The starting design is a 64-residue minibinder that lays its first β-strand alongside a strand of its target, a leucine-rich repeat domain-containing protein from Hafnia paralvei, and rests its second helix on the adjoining surface. All structures and binding effects described here are computed, not measured.

Target: MLLHQRTSSSSSQSNTRFLNLDNQQLECLDGIELNASLMGLSIYNNQLSSYPEQIGMLSELQVLNISCNQMTKIPDSIGQLRALEMLDLGHNRLSELPDTMGKLTQLIYLYLSNNSLTDIPATFSALRNLRYLNITDNHLTAIPEAVFAMSALEELRLYTTKYPFLQKKLAN

Starting design: MKELTIKFSSDGEVKVYLGPYDPNKEPYKKLNSIEEALEFVPEFSKIDPERAEILKRILESKKQ

Here is the predicted structure of the unmutated complex.
């Protein structure tokens, strides 16, 4: 799925509802004006070490990509983004996720690959609209129980290398 | 390594992929329905009991 956040042929201000800040070596969003009416924001492949709290005011945001950064935690305030349909947190340094992400009940796509997660919160059982979940390349030792409540899933990708019994057999 | 990808299509097909996902490769197994996929689980469990249990539980959740 390609997340195209603007059209190049429009001169209308309504076409600025998607902001692309990809690949700009950003360490923070200080000094960047975020329009409260944004529906899409991408900060893919930057140098963020913390979640930019300015995002919390974007109540209409449907698409958020902050993958390929250096974040170690996501604050509870992410749960304010109640309109989110797509969230990409992949390729960061996350070891846990906040319970408030379970409030993001409009999520259809959730990408969490290439972090250090050992589990996901039980509140994720409320993500009943989720169709695509990728939790590969983490530190999971078992499939999180919340996944079994995600009855709308169309694609589930996971990676389970933390079972010593299976590691021993497969190493043969 | 131990990657598992499960895809459900709108026509009821269930595709199971083992190892790194590649949409251009044939699935490890293609089943025509959730019921057919559940019938496959015991055979899969003999080979890979942990991924078979995951598949079983996901399939059961979709029957609800």
């Amino acid at each position: 799925m390609l997340l195209h956040q603007r059209t190049s042929s429009s001169s209308s201000q309504s076409n600025t509802r998607f902001l692309n800040l990809d690949n700009q070596q950003l360490e923070c969003l200080d000094g960047i004006e975020l329009n409260a009416s944004l529906m899409g924001l991408s900060i893919y492949n930057n140098q963020l070490s913390s979640y930019p709290e300015q995002i919390g005011m974007l109540s209409e945001l449907q698409v958020l990509n902050i993958s390929c950064n250096q974040m170690t935690k996501i604050p509870d305030s992410i749960g304010q983004l109640r309109a989110l349909e797509m969230l990409d947190l992949g390729h960061n340094r996350l070891s846990e996720l906040p319970d408030t992400m379970g409030k993001l009940t409009q999520l259809i796509y959730l990408y969490l690959s290439n972090n250090s997660l050992t589990d996901i919160p039980a509140t994720f059982s409320a993500l009943r609209n989720l169709r695509y979940l990728n939790i590969t390349d983490n530190h999971l030792t078992a499939i999180p129980e919340a996944v079994f409540a995600m009855s709308a899933l169309e694609e589930l990708r996971l990676y389970t290398t933390k079972y010593p019994f299976l590691q021993k057999k497969l190493a043969n | 390594m131990k990657e598992l990808t499960i895809k459900f299509s709108s026509d009821g097909e269930v595709k199971v992929y083992l190892g790194p996902y590649d949409p251009n490769k044939e699935p490890y197994k293609k089943l025509n329905s959730i019921e057919e996929a559940l019938e496959f689980v015991p055979e899969f469990s003999k080979i890979d009991p942990e991924r078979a249990e995951i598949l079983k539980r996901i399939l059961e959740s979709k029957k609800q």

Along the binder's strand, Leu4, Ile6 and Phe8 form backbone hydrogen bonds with target Leu158, Leu156 and Glu154, while Glu3 and Lys7 make salt bridges to target Arg157 and Glu155. From the helix, Ile54 and Ile58 cover a hydrophobic patch formed by target Ile143, Phe148 and Leu156. Every mutation is in the binder, and each variant is built on and compared with the best design so far, called the working design.

The first mutation, p.Ile58Asp, replaces a helix residue that lies against target Phe148 and Leu156. Placed in the working design, it is predicted to be highly unfavorable to binding. No reliable bound arrangement emerges, probably because burying a carboxylate among hydrophobic side chains strips away its water without supplying a polar partner. Ile58 stays.

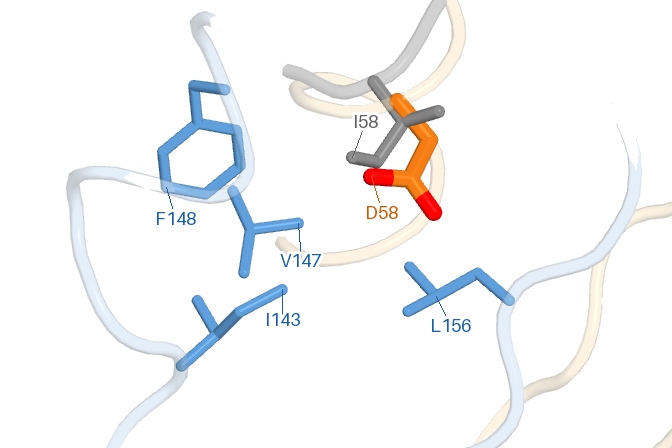
The p.Ile58Asp variant laid onto the earlier design's pose, with the old side chain gray, the new one orange, and target Ile143, Phe148 and Leu156 blue. In every panel, a dashed line is a polar contact in that particular model; the description keeps to bonds found in a majority of the models.

In the loop before the strand, p.Lys2Gly removes a lysine that only grazes target Leu158, Tyr159 and Thr160. With it, the binder is predicted to grip the target about the same. Gly2 gains a backbone hydrogen bond to target Thr160, but Lys7 loses its salt bridge and Ser61 leaves target Phe148. These changes may cancel, and the mutation is not kept.

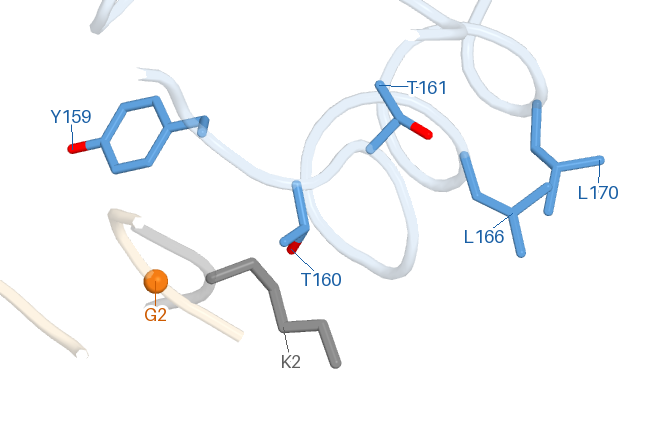
The p.Lys2Gly site with target Tyr159, Thr160 and Thr161.

The next variant combines p.Thr5Glu, p.Phe8Lys, p.Tyr21Glu and p.Arg57Lys. Thr5 and the loop residue Tyr21 touch target Arg157, Phe8 lies against target Glu154, and Arg57, on the helix, pairs with target Glu145 while leaning on target Phe148. This variant is predicted to bind far less strongly than the working design and is dropped. Its placement is uncertain, and no single mutation can be blamed. Putting acidic groups near an arginine evidently does not guarantee a gain.

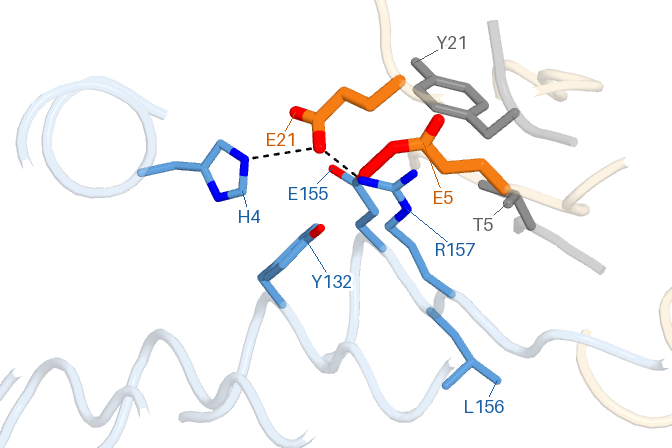
The p.Thr5Glu and p.Tyr21Glu sites with target Tyr132, Glu155 and Arg157.

On the second helix, p.Arg51Ala shortens a residue with no consistent target contact. Once it is made, the modelled interaction is strengthened, and this becomes the working design. Ala51 just brushes target Thr160, and Ser61 loses its contact with target Phe148. These contacts do not explain the gain, though alanine's preference for helices might contribute.

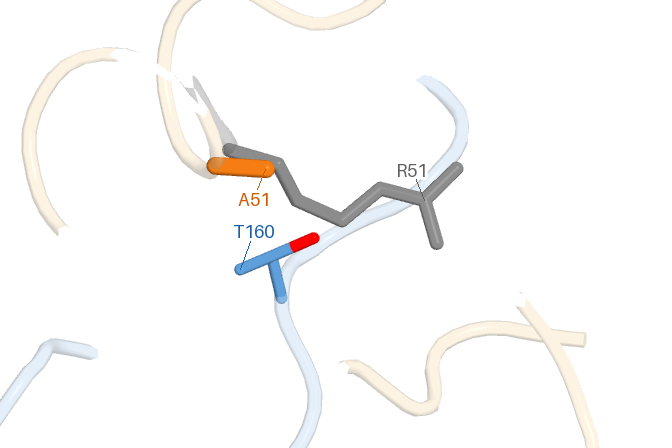
The p.Arg51Ala site with target Thr160.

Now take p.Glu3Ile, p.Ile6Leu, p.Phe8His and p.Asp48Asn together. Besides its salt bridge, Glu3 touches target Thr136 and Tyr159. Ile6 and Phe8 pair with the target strand, and Asp48, in a loop, here hydrogen-bonds to target Thr160. The combination is computed to be very unfavorable to binding and is set aside. No dependable complex is obtained. Losing the Glu3 charge is one possible cause, but it cannot be separated from the other changes.

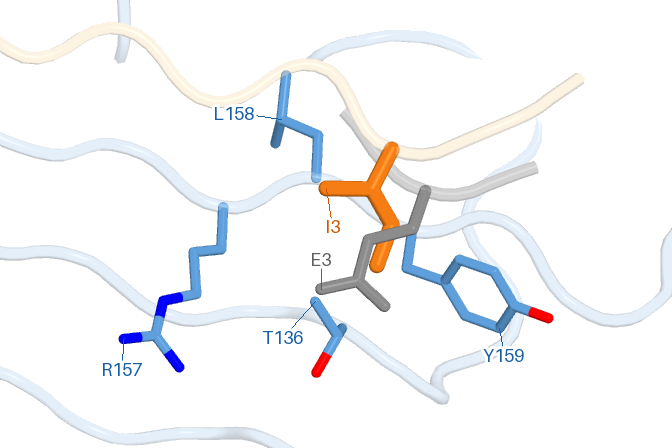
The p.Glu3Ile site with target Thr136, Arg157 and Tyr159.

The mutation p.Leu4Phe alters a strand residue that bonds to the backbone of target Leu158 and nestles against that residue and target Thr160. With it, the binder's predicted grip is much worse, so Leu4 stays. There is no trustworthy structure to inspect, but a rigid, bulkier ring may keep the two strands from reaching hydrogen-bonding distance.

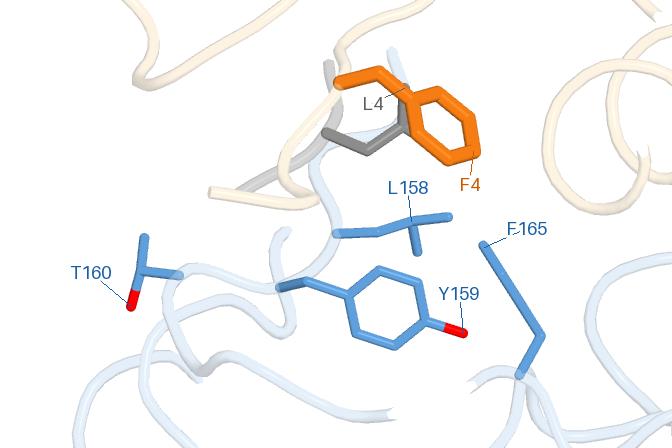
The p.Leu4Phe site with target Leu158, Thr160 and Phe165.

At the strand's far end, p.Phe8Ile replaces a residue that both rests on target Glu154 and bonds to its backbone. This variant is predicted to bind more strongly and becomes the working design. Ile8 keeps the backbone bond without the packing. Elsewhere, Lys2 gains a hydrogen bond to target Thr160, and Glu50 now touches and hydrogen-bonds to target Thr161. Because β-branched residues favor strands, isoleucine may steady the whole pairing.

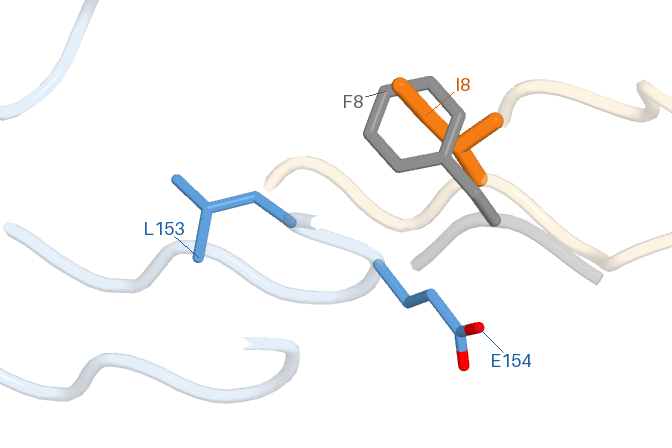
The p.Phe8Ile site with target Leu153 and Glu154.

Consider p.Glu3Arg, p.Asp48Ser, p.Pro49Glu and p.Arg57His. Glu3 and Arg57 form salt bridges with target Arg157 and Glu145, whereas Asp48 and Pro49 have no regular target partner at this stage. Once these mutations are made, the computed interaction is severely undermined, and they are discarded. The binder has no well-defined position. Plausibly Arg3 repels target Arg157, while a short, mostly neutral histidine cannot sustain the other bridge.

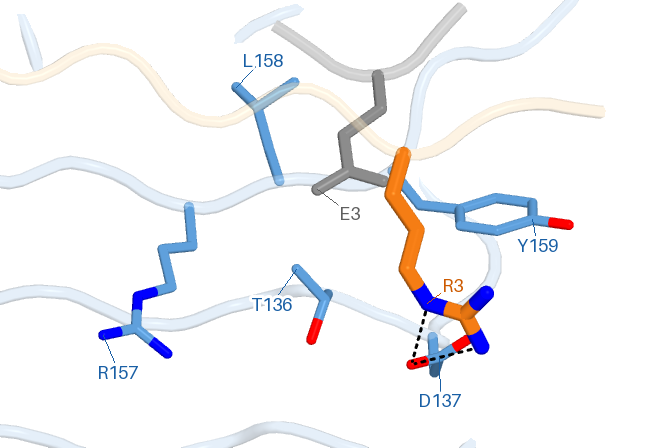
The p.Glu3Arg site with target Thr136, Arg157 and Tyr159.

Another variant carries p.Lys2Gly, p.Asp11Asn, p.Glu50Val and p.Ile58Val. Lys2 bonds through its backbone to target Thr160, and the loop residue Asp11 makes no lasting contact. Glu50, on the helix, touches target Ile143, Thr160 and Thr161 and hydrogen-bonds to target Thr161 and Lys162, while Ile58 covers target Phe148 and Leu156. With these mutations, the binder is predicted to grip better, and all four enter the working design.

Gly2 preserves the backbone bonds, and Asn11 still has no stable target partner. Val50 retains only target Thr160, Val58 retains only target Phe148, and Met1 loses its contact with target Tyr159. This sparser interface does not account for the gain, and no one mutation earns the credit. Unlike aspartate, however, valine keeps position 58 hydrophobic, which may be why it is tolerated.

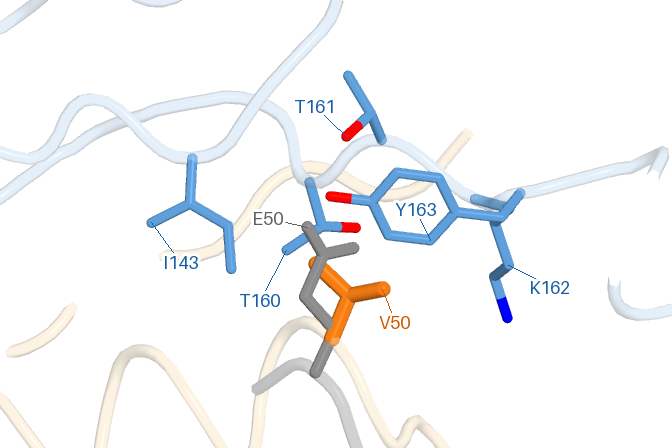
The p.Glu50Val site with target Ile143, Thr160, Thr161 and Lys162.

In the middle of the helix, p.Ile54Phe changes a residue seated on target Ile143 and Leu158. In the working design, it is predicted to be strongly unfavorable to binding and is not kept. No clear binding mode remains. As at position 4, the likely problem is shape: a site that suits an aliphatic side chain need not have room for a ring.

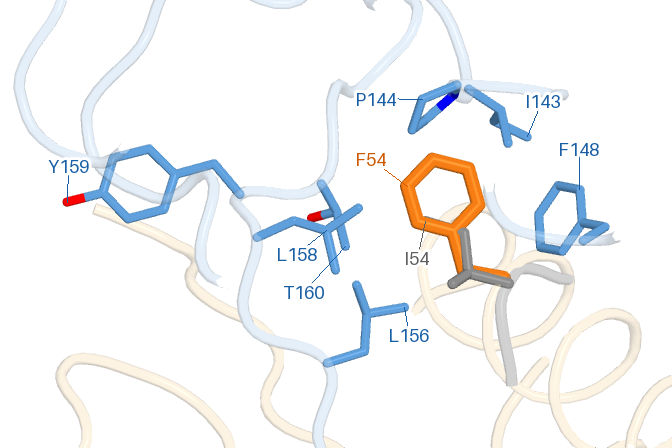
The p.Ile54Phe variant laid onto the earlier design's pose, with target Ile143, Phe148 and Leu158.

Next come p.Tyr21Arg, p.Asp48Thr, p.Ala51Ile and p.Arg57Ala. Tyr21 leans on target Arg157, Asp48 and Ala51 skim target Thr160, and Arg57 engages target Glu145 and Phe148. With this set, the binder is expected to grip far worse, so the working design stands. The complex cannot be modelled reliably. Alanine cannot form the Arg57 salt bridge, and Arg21 would bring like charges together, so either or both may contribute.

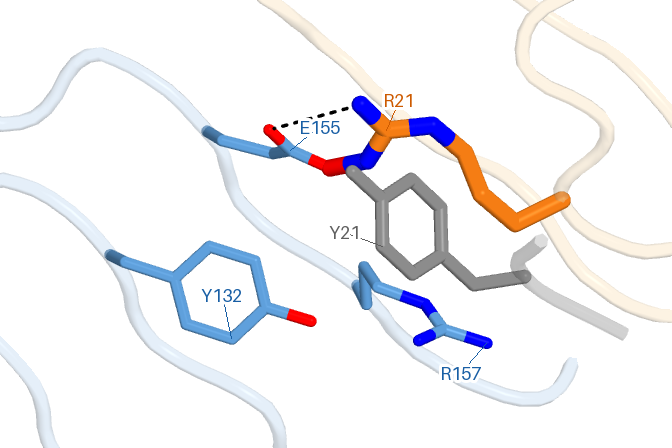
The p.Tyr21Arg site with target Tyr132, Glu155 and Arg157.

The mutations p.Gly2Tyr, p.Glu3Tyr, p.Asp48Arg and p.Arg57Val also arrive together. Gly2 bonds to target Thr160, which Asp48 lightly touches, and Glu3 and Arg57 hold their salt bridges. This variant is predicted to bind much less strongly and is dropped. It has no convincing placement. Removing both bridges is a reasonable explanation, although the added bulk could also matter.

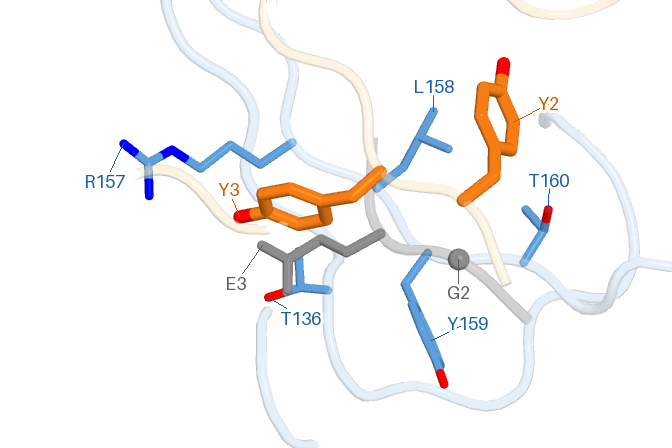
The p.Glu3Tyr and p.Gly2Tyr sites with target Arg157, Tyr159 and Thr160.

Around the junction of the binder's helices lie p.Ile47Thr, p.Asp48Tyr, p.Glu53Asp and p.Ile54Leu. Ile47 and Glu53 have no persistent target contact, Asp48 grazes target Thr160, and Ile54 sits on target Ile143 and Leu158. Once these are made, the predicted interaction is greatly weakened, and none is retained. The bound geometry is unresolved. Leucine's different branching may fit poorly at position 54, or the other mutations may disturb the helices.

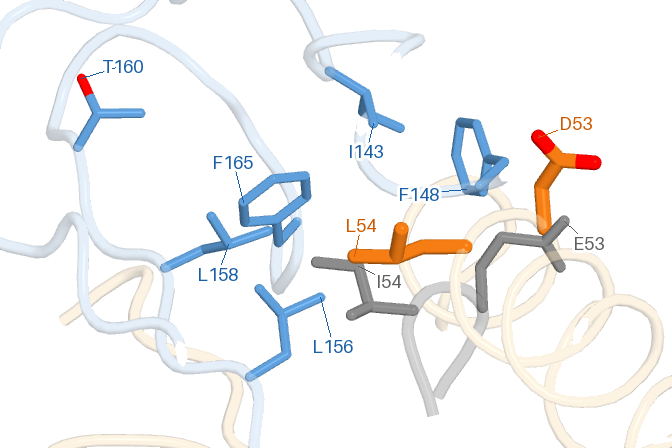
The p.Ile54Leu and p.Glu53Asp sites with target Ile143, Phe148 and Leu158.

On its own, p.Asp48Glu lengthens the loop residue that brushes target Thr160. In the prediction it seems inconsequential for binding, and Asp48 stays. Glu48 makes no consistent contact, suggesting that this light touch contributes little.

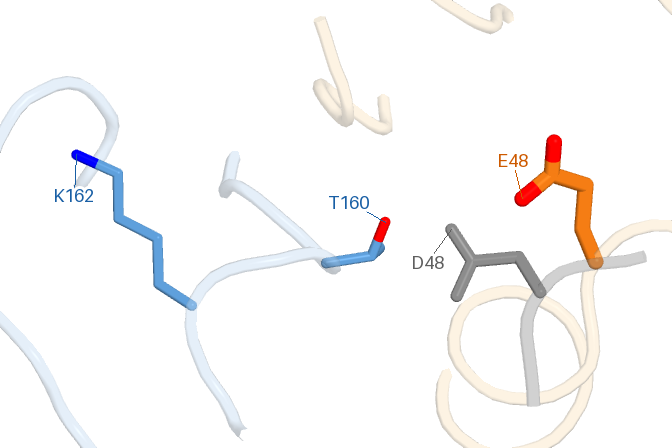
The p.Asp48Glu site with target Thr160 and Lys162.

Back on the strand, p.Glu3Leu replaces the glutamate that pairs with target Arg157 and touches target Thr136 and Tyr159. With it, the binder's computed grip is far worse, and Glu3 is retained. No credible complex results. Leucine offers similar bulk without the charge, so the salt bridge probably matters, which also fits the combinations that put isoleucine, arginine or tyrosine here.

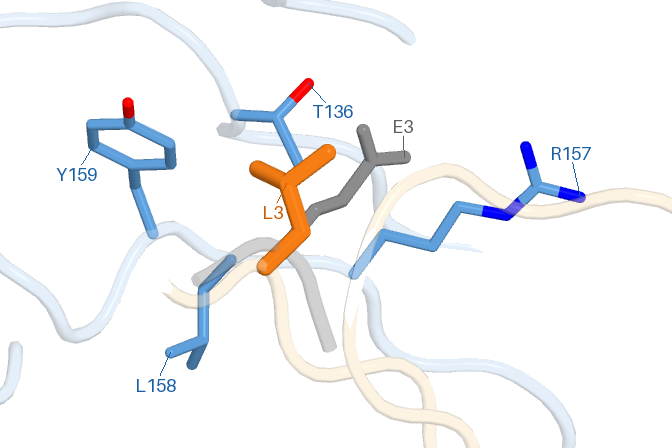
The p.Glu3Leu site with target Thr136, Arg157 and Tyr159.

Two residues along, p.Thr5Gln changes the threonine resting on target Arg157. This variant is predicted to bind less strongly and is not adopted. Gln5 keeps that contact and adds a hydrogen bond to target Glu155, but Lys7 loses its salt bridge to the same residue. Glutamine may compete with the lysine, and it also lacks threonine's strand-favoring branch.

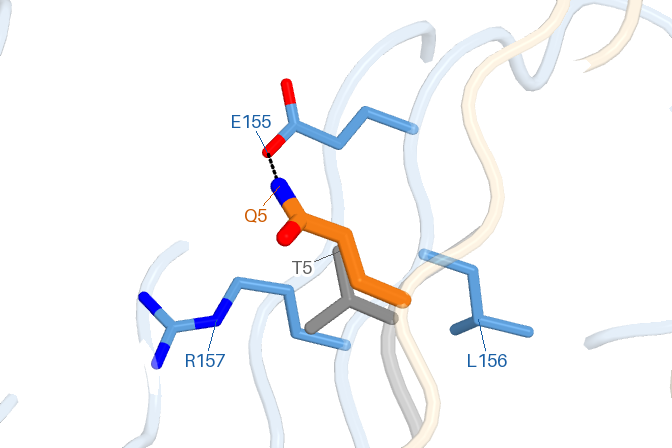
The p.Thr5Gln site with target Glu155, Leu156 and Arg157.

The best design overall carries p.Lys2Gly, p.Phe8Ile, p.Asp11Asn, p.Glu50Val, p.Arg51Ala and p.Ile58Val. It is predicted to bind far better than the starting design, and its interface is modelled with confidence.

Final design: MGELTIKISSNGEVKVYLGPYDPNKEPYKKLNSIEEALEFVPEFSKIDPVAAEILKRVLESKKQ

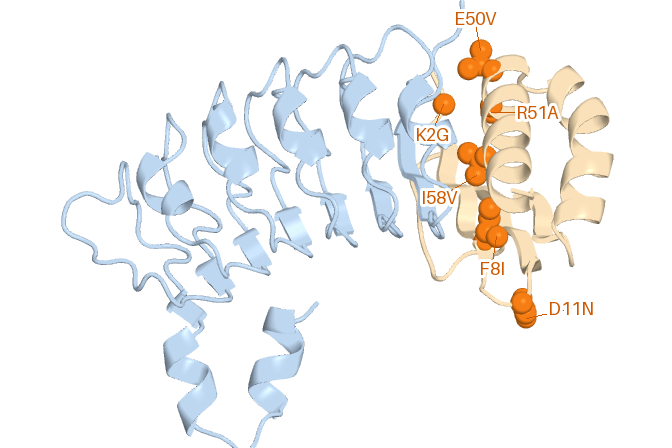
The whole final complex, with the target pale blue, the binder pale orange, and side chains that differ from the start as orange spheres.

Against this target, the predictions favor a binder whose positions 2, 4, 6 and 8 pair through the backbone with target Thr160, Leu158, Leu156 and Glu154. Glycine suffices at 2, while leucine at 4 and isoleucine at 8 are each preferred to phenylalanine. Between them, the favored side chains are Glu3 and Thr5 against target Arg157, and Lys7 opposite target Glu155.

On the helix, the predictions favor alanine over arginine at 51 and aliphatic residues over the target's hydrophobic patch, with isoleucine at 54 and valine or isoleucine at 58. Arg57, paired with target Glu145, looks worth keeping, although it is never changed alone. The changes to avoid are losing the negative charge at 3, putting phenylalanine at 4 or 54, burying an acid at 58, and adding a hydrogen bond at the expense of a neighboring salt bridge.